# A helical minibinder against a c-type cytochrome

The binder covered a mostly helical surface of a c-type cytochrome from Pseudomonadota, where exposed hydrophobic side chains lay between charged ones.

Target sequence: MIDVRRALFTLIGSNFRPVGDTLQGKIPYDAADIQKRVARVAFLAPQLSEVFPDFSATGETKAKPEIWSKRADFDGKLKDFQTHALALAQVVEKDAGNADAFKAAAAAVGKDCKGCHDDYKSK

Starting binder, 90 residues: SRSRELAAALRRDRARERALKRAVRLSRRDDSDLEEIIAMVSVAIAIVDQRLERVDANTDPDDVALLRDLRGKLEANKAEFEALRAEVES

Here is the predicted structure of the unmutated complex.
Amino acid sequence: MIDVRRALFTLIGSNFRPVGDTLQGKIPYDAADIQKRVARVAFLAPQLSEVFPDFSATGETKAKPEIWSKRADFDGKLKDFQTHALALAQVVEKDAGNADAFKAAAAAVGKDCKGCHDDYKSK
Amino acid sequence: SRSRELAAALRRDRARERALKRAVRLSRRDDSDLEEIIAMVSVAIAIVDQRLERVDANTDPDDVALLRDLRGKLEANKAEFEALRAEVES
Repeated sequence: MIDVRRALFTLIGSNFRPVGDTLQGKIPYDAADIQKRVARVAFLAPQLSEVFPDFSATGETKAKPEIWSKRADFDGKLKDFQTHALALAQVVEKDAGNADAFKAAAAAVGKDCKGCHDDYKSK
Repeated sequence: SRSRELAAALRRDRARERALKRAVRLSRRDDSDLEEIIAMVSVAIAIVDQRLERVDANTDPDDVALLRDLRGKLEANKAEFEALRAEVES
């Protein structure tokens, strides 16, 4: 389970990093690439709910034990991320030329990533 | 309840299938995209296998059939993309 959890986060991160870099102005907006990557994140994000069973609380992991002791808060942050990732994918698919909608939706996802990592990921 | 739970599980599985189809449709068929799609499908299969490991005598046979069908579809997709990757790399 921990290896699967690690792989899932790696895939999400590798697909969202260019989206975040675009949001920050580090790279130019590429509509086709953004659409592709946000669709991948939308496929991956719902699966996060399945990779934190109680038996995986022990072992070699960077996940903090507060995930399991503060489960309701952790699940809420996951649900926020999943909701925002879906909304971002819809914005990019339906209104690809709307830079303001993209920026707002992508920022929401980025804030969810940071908020969860600050509380539940060890260095 | 049990009927409502099964309906909810079915909707989640169909949504996952639709999301995968969209991600594939938007990806180019080059080596980098094929590796990413194969990795994504492999993670999805591993998660379905974890759900199947929790099947017991009390599990609804309809739920088991849905999991096996989903796994079969994911396995077929993975095999297709692995074959495409081998073609691109040769």

All structures and binding effects here were computed, and confirming them would take experiments. Each candidate was made from, and compared with, the best design so far, called the reference. Changes always refer to binder residues.

## The two binder helices and target Phe43

Glu36 to Asp and Ala44 to Leu, both in the second helix, shifted predicted binding sharply for the worse. Glu36 had hydrogen-bonded to target Ser14 and Asn15, while Ala44 grazed target Phe43 and Gln47. The candidate had no reliable placement on the target, so contacts could not explain the loss.

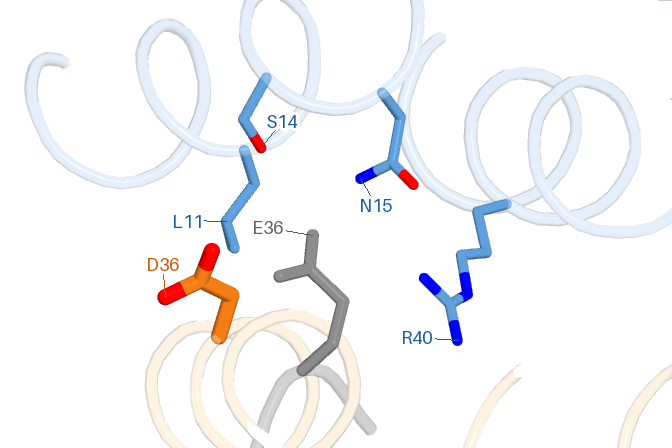
Glu36 to Asp (old side chain gray, new orange), overlaid on the reference pose near target Ser14, Asn15 and Arg40 (blue). The close-ups each come from a single predicted structure, whose polar contacts are dashed; the text goes by what most predictions agree on, which may be fewer bonds.

Predicted binding after Arg16 to Lys and Arg51 to Phe was far worse than the reference's. Arg16, in the first helix, had rested against target Phe43, and Arg51, in the second, had brushed target Glu50. An aromatic ring may have suited that acidic neighbor poorly, though no dependable complex emerged to inspect.

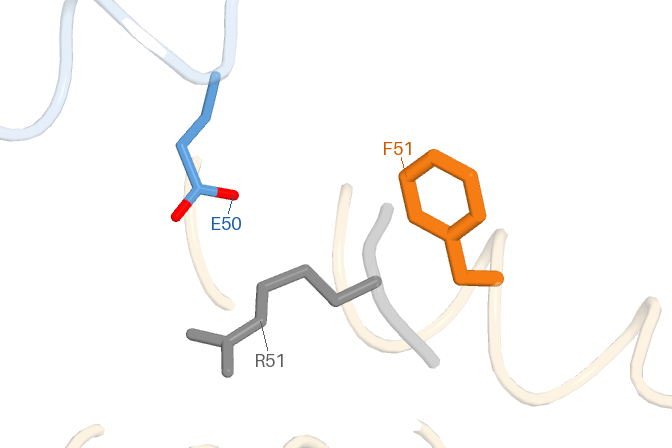
Arg51 to Phe, overlaid on the reference pose beside target Glu50.

With Leu20 to His and Ala44 to Tyr, the binder was expected to bind much less strongly. Both positions faced target Phe43, with Leu20 lying against it from the first helix. The pose became uncertain, perhaps through added polarity, added bulk or both.

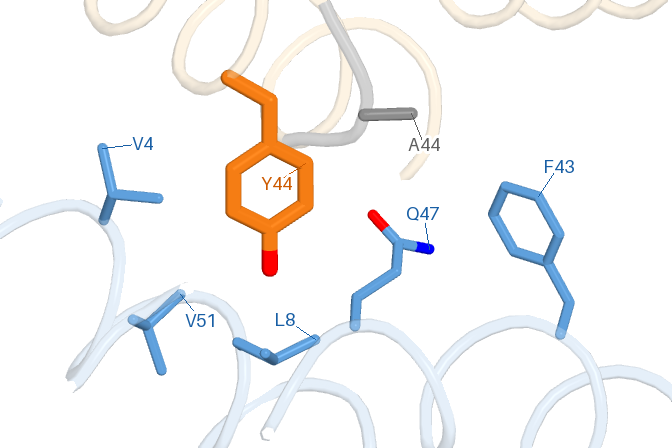
Ala44 to Tyr, overlaid on the reference pose near target Phe43 and Gln47.

The candidate with Leu20 to Asp and Gln50 to Val performed far worse than the reference in the prediction. Gln50, in the second helix, had touched target Met1. No settled pose resulted, and replacing leucine with a charge beside target Phe43 was a plausible cause.

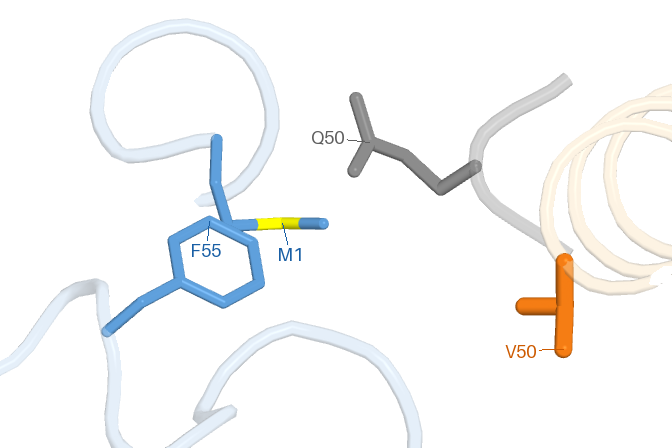
Gln50 to Val, overlaid on the reference pose near target Met1 and Phe55.

Arg16 to Ala and Ala44 to Leu shifted predicted binding strongly for the better. Ala16 still touched target Phe43, and Leu44 now sat against the ring that alanine had hardly reached. Binder Glu36 gained a salt bridge to target Arg40, while binder Arg22 lost its packing against target Ala39 and Glu93, and binder Ile47 left target Val51.

A snugger nonpolar surround for the ring could explain the gain. However, Leu44 had also been in the first candidate, so its value apparently depended on the accompanying change. This design became the reference, carrying both changes forward.

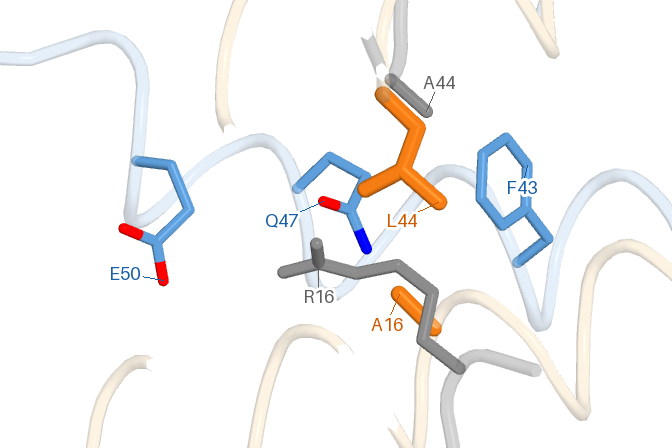
Arg16 to Ala and Ala44 to Leu, with target Phe43, Gln47 and Glu50.

## The rim and the center

Modelled binding after Arg22 to Tyr and Arg51 to Tyr fell far below the reference's. Arg22, in the first helix, had only skimmed target Glu93, but Arg51 now formed a salt bridge with target Glu50. Tyrosine could not supply that charge pairing, which may be why no clear pose was found.

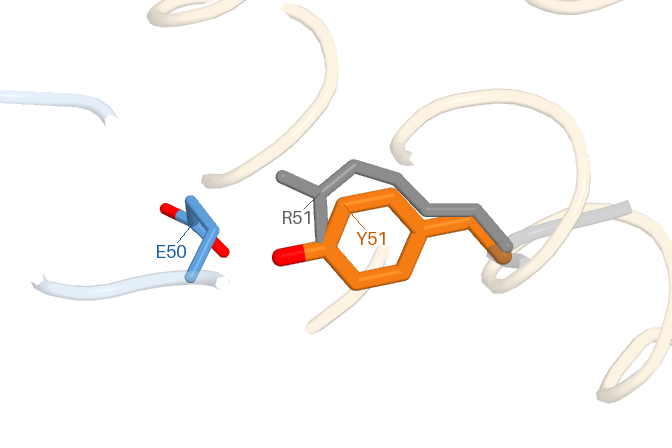
Arg51 to Tyr, overlaid on the reference pose beside target Glu50.

Given Leu20 to Asn and Leu26 to Val, the binder was predicted to bind much more weakly. These first-helix leucines had lain against target Phe43 and Lys36, respectively. Shorter side chains, one of them polar, probably covered less of that surface, but the placement was too doubtful to tell.

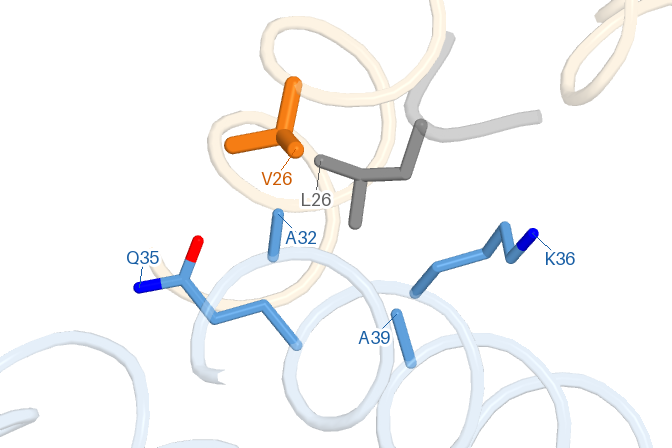
Leu26 to Val, with target Gln35, Lys36 and Ala39.

The Met40 to Gln and Arg51 to His candidate fared far worse in the modelling. Met40 had nestled among target Arg40, Phe43 and Leu44 from the second helix. Its amide replacement was more polar, and histidine was a poor substitute in the salt bridge to target Glu50. Either could have cost the candidate its defined pose.

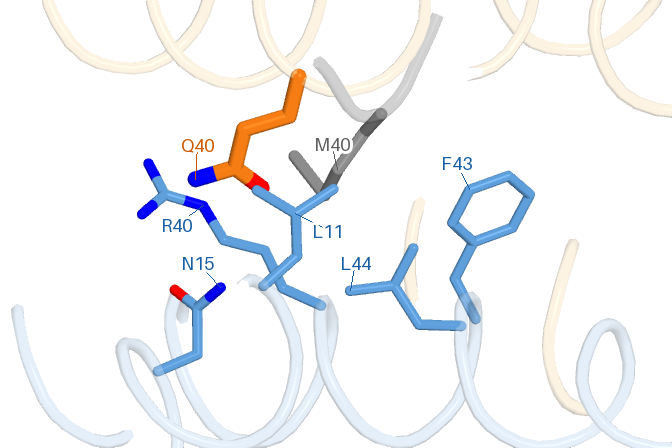
Met40 to Gln, with target Arg40, Phe43 and Leu44.

## Around target Asn15, Arg40 and Glu50

Lys21 to Met and Glu36 to Asp shifted predicted binding favorably. Position 21, in the first helix, made no lasting target contact before or after. Asp36 kept the hydrogen bond to target Asn15 and the salt bridge to target Arg40, lost the bond to target Ser14, and gained contact with target Leu11.

The shorter acid may have fitted more neatly here, although it had also appeared in the unsuccessful first candidate, and an indirect effect of Met21 remained possible. Both changes were kept in the new reference.

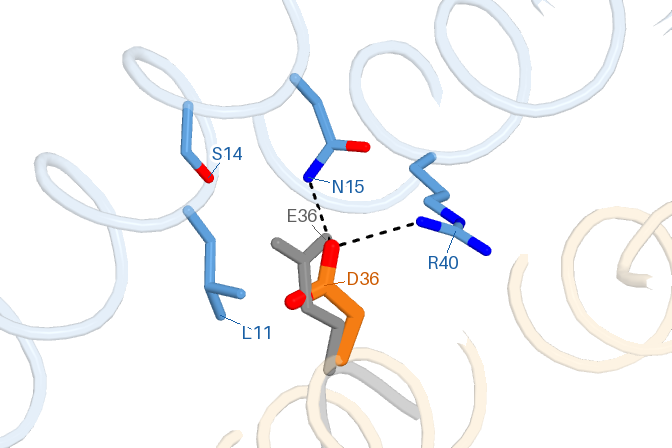
Glu36 to Asp, with target Leu11, Ser14, Asn15 and Arg40.

Computed binding after Leu20 to Met and Ile47 to Trp was far poorer than the reference's. Ile47, in the second helix, had rested on target Gln47 and Glu50. Tryptophan may have been too large there, or flexible methionine a looser partner for target Phe43; the pose was unresolved.

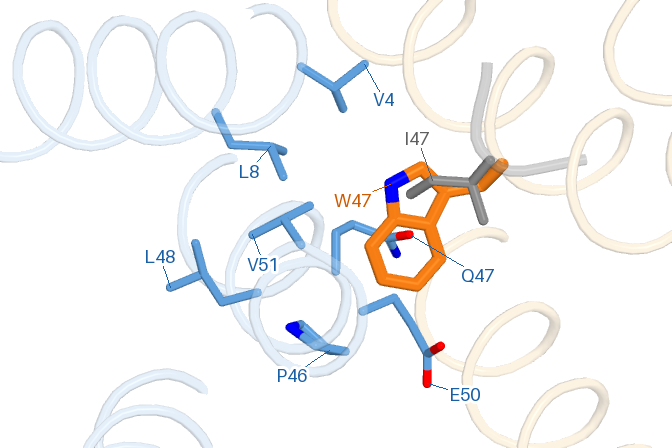
Ile47 to Trp, with target Gln47, Glu50 and Val51.

With Arg12 to Tyr and Ala23 to Pro, the binder was expected to bind far less tightly. In the first helix, Arg12 had formed a salt bridge with target Glu50, and Ala23 had sat against target Ala39 and Arg40. The candidate lacked a credible pose, consistent with losing a charge pair and introducing a helix breaker.

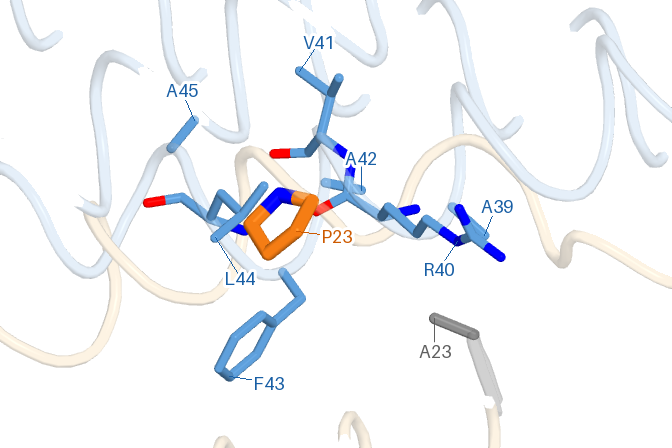
Ala23 to Pro, overlaid on the reference pose near target Ala39, Arg40 and Phe43.

The Ala16 to Val and Ile47 to Phe candidate performed much worse than the reference computationally. Both changes added bulk, beside target Phe43 and beside target Gln47 and Glu50, respectively. Crowding was a possible cause, though no trustworthy pose showed it.

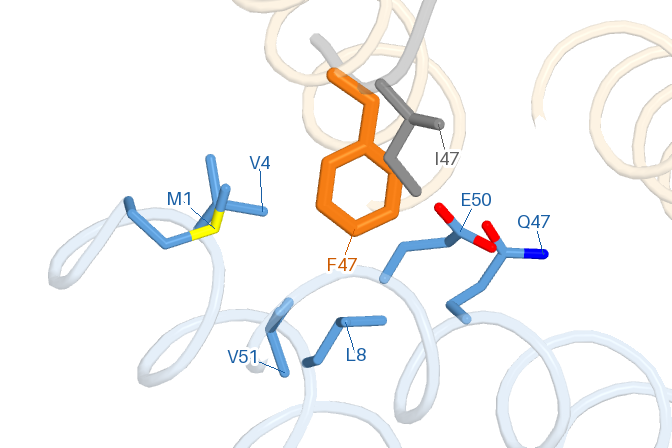
Ile47 to Phe, with target Val4, Gln47 and Glu50.

Arg12 to Asp and Asp33 to Trp moved predicted binding steeply downward. Binder Asp33, in the second helix, had formed salt bridges with target Lys36 and Arg40. The pair removed that acid and put another where arginine had faced target Glu50, so mismatched charges plausibly left the pose undefined.

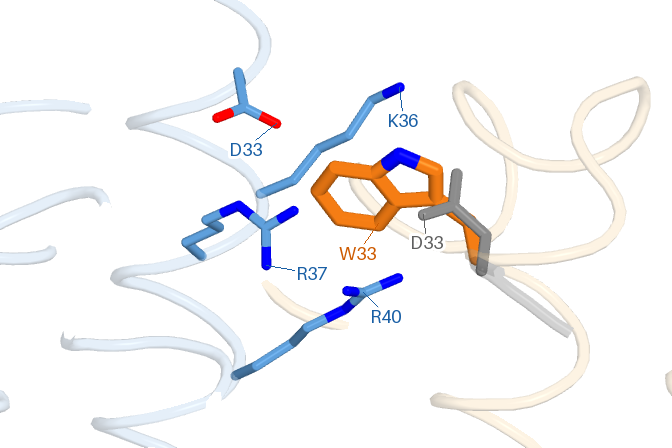
Binder Asp33 to Trp, with target Lys36, Arg37 and Arg40.

## The target helix from Lys36 to Phe43

Predicted binding after Ala16 to Met and Ala23 to Ile was far worse than the reference's. Met16 still touched target Phe43, Ile23 kept target Ala39 and Arg40 while also reaching Phe43, and binder Leu26 gained target Gln35. These contacts did not explain the loss, though larger side chains may have strained a close fit.

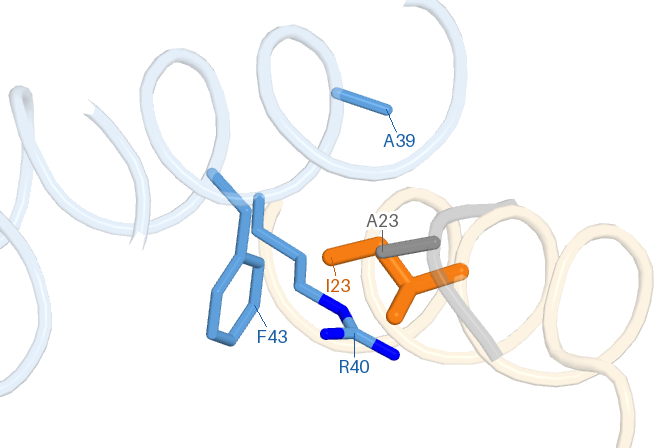
Ala23 to Ile, with target Ala39, Arg40 and Phe43.

With Leu20 to Trp and Asp33 to Leu, the binder was modelled to bind much less strongly. Leucine could not replace the salt bridges to target Lys36 and Arg40, and tryptophan may have crowded target Phe43. No convincing complex emerged.

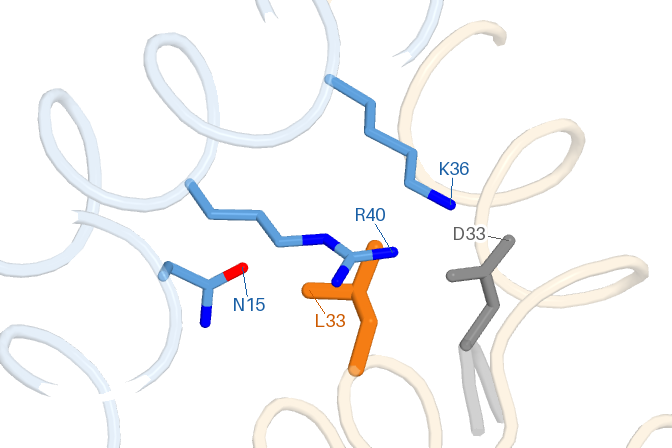
Binder Asp33 to Leu, overlaid on the reference pose near target Lys36 and Arg40.

The Leu20 to Gln and Ala39 to Glu candidate did far worse than the reference in the prediction. Binder Ala39, in the second helix, had lain against target Leu11, and Leu20 against target Phe43. Both nonpolar contacts were handed to polar side chains, a likely reason for the uncertain placement.

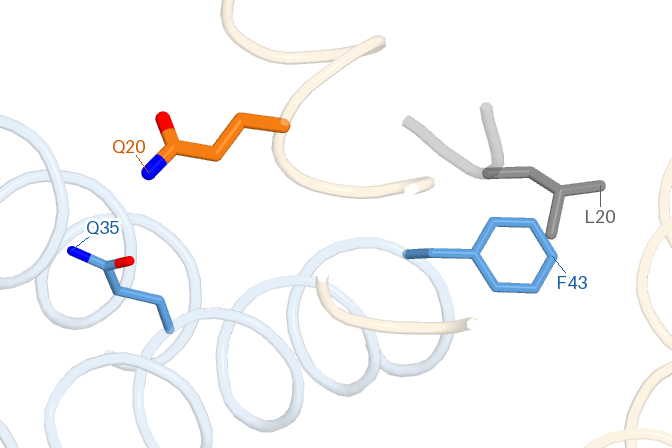
Leu20 to Gln, with target Gln35 and Phe43.

## What the target surface favored

The best design carried Arg16 to Ala, Lys21 to Met, Glu36 to Asp and Ala44 to Leu. It had a confidently modelled interface and was predicted to bind far better than the starting binder.

Final binder: SRSRELAAALRRDRAAERALMRAVRLSRRDDSDLEDIIAMVSVLIAIVDQRLERVDANTDPDDVALLRDLRGKLEANKAEFEALRAEVES

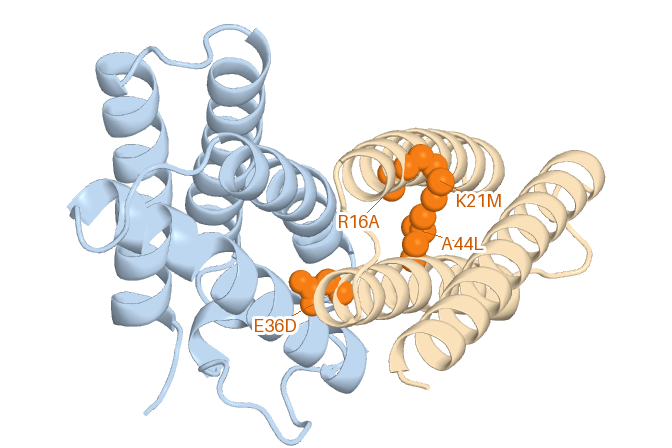
The final complex, with the target pale blue, the binder pale orange and the changed side chains as orange spheres.

Because changes came in pairs, individual preferences remained inferences. The predictions favored a nonpolar surround for target Phe43: small binder Ala16 and Ala19, with medium-sized Leu20, Met40 and Leu44. Nearby, binder Ala23 fitted against target Ala39 and Arg40, while binder Ala39 and Val43 covered the hydrophobic strip of target Val4, Leu8 and Leu11.

Around this core, the predictions favored complementary charges: acids at binder positions 33 and 36 for target Lys36 and Arg40, the latter acid also bonding to target Asn15, and arginines at binder positions 12 and 51 for target Glu50.

They disfavored candidates that replaced binder Leu20, enlarged Ala16 or Ala23, put an aromatic ring at binder position 44 or 47, made the core polar, or gave up those charge pairs.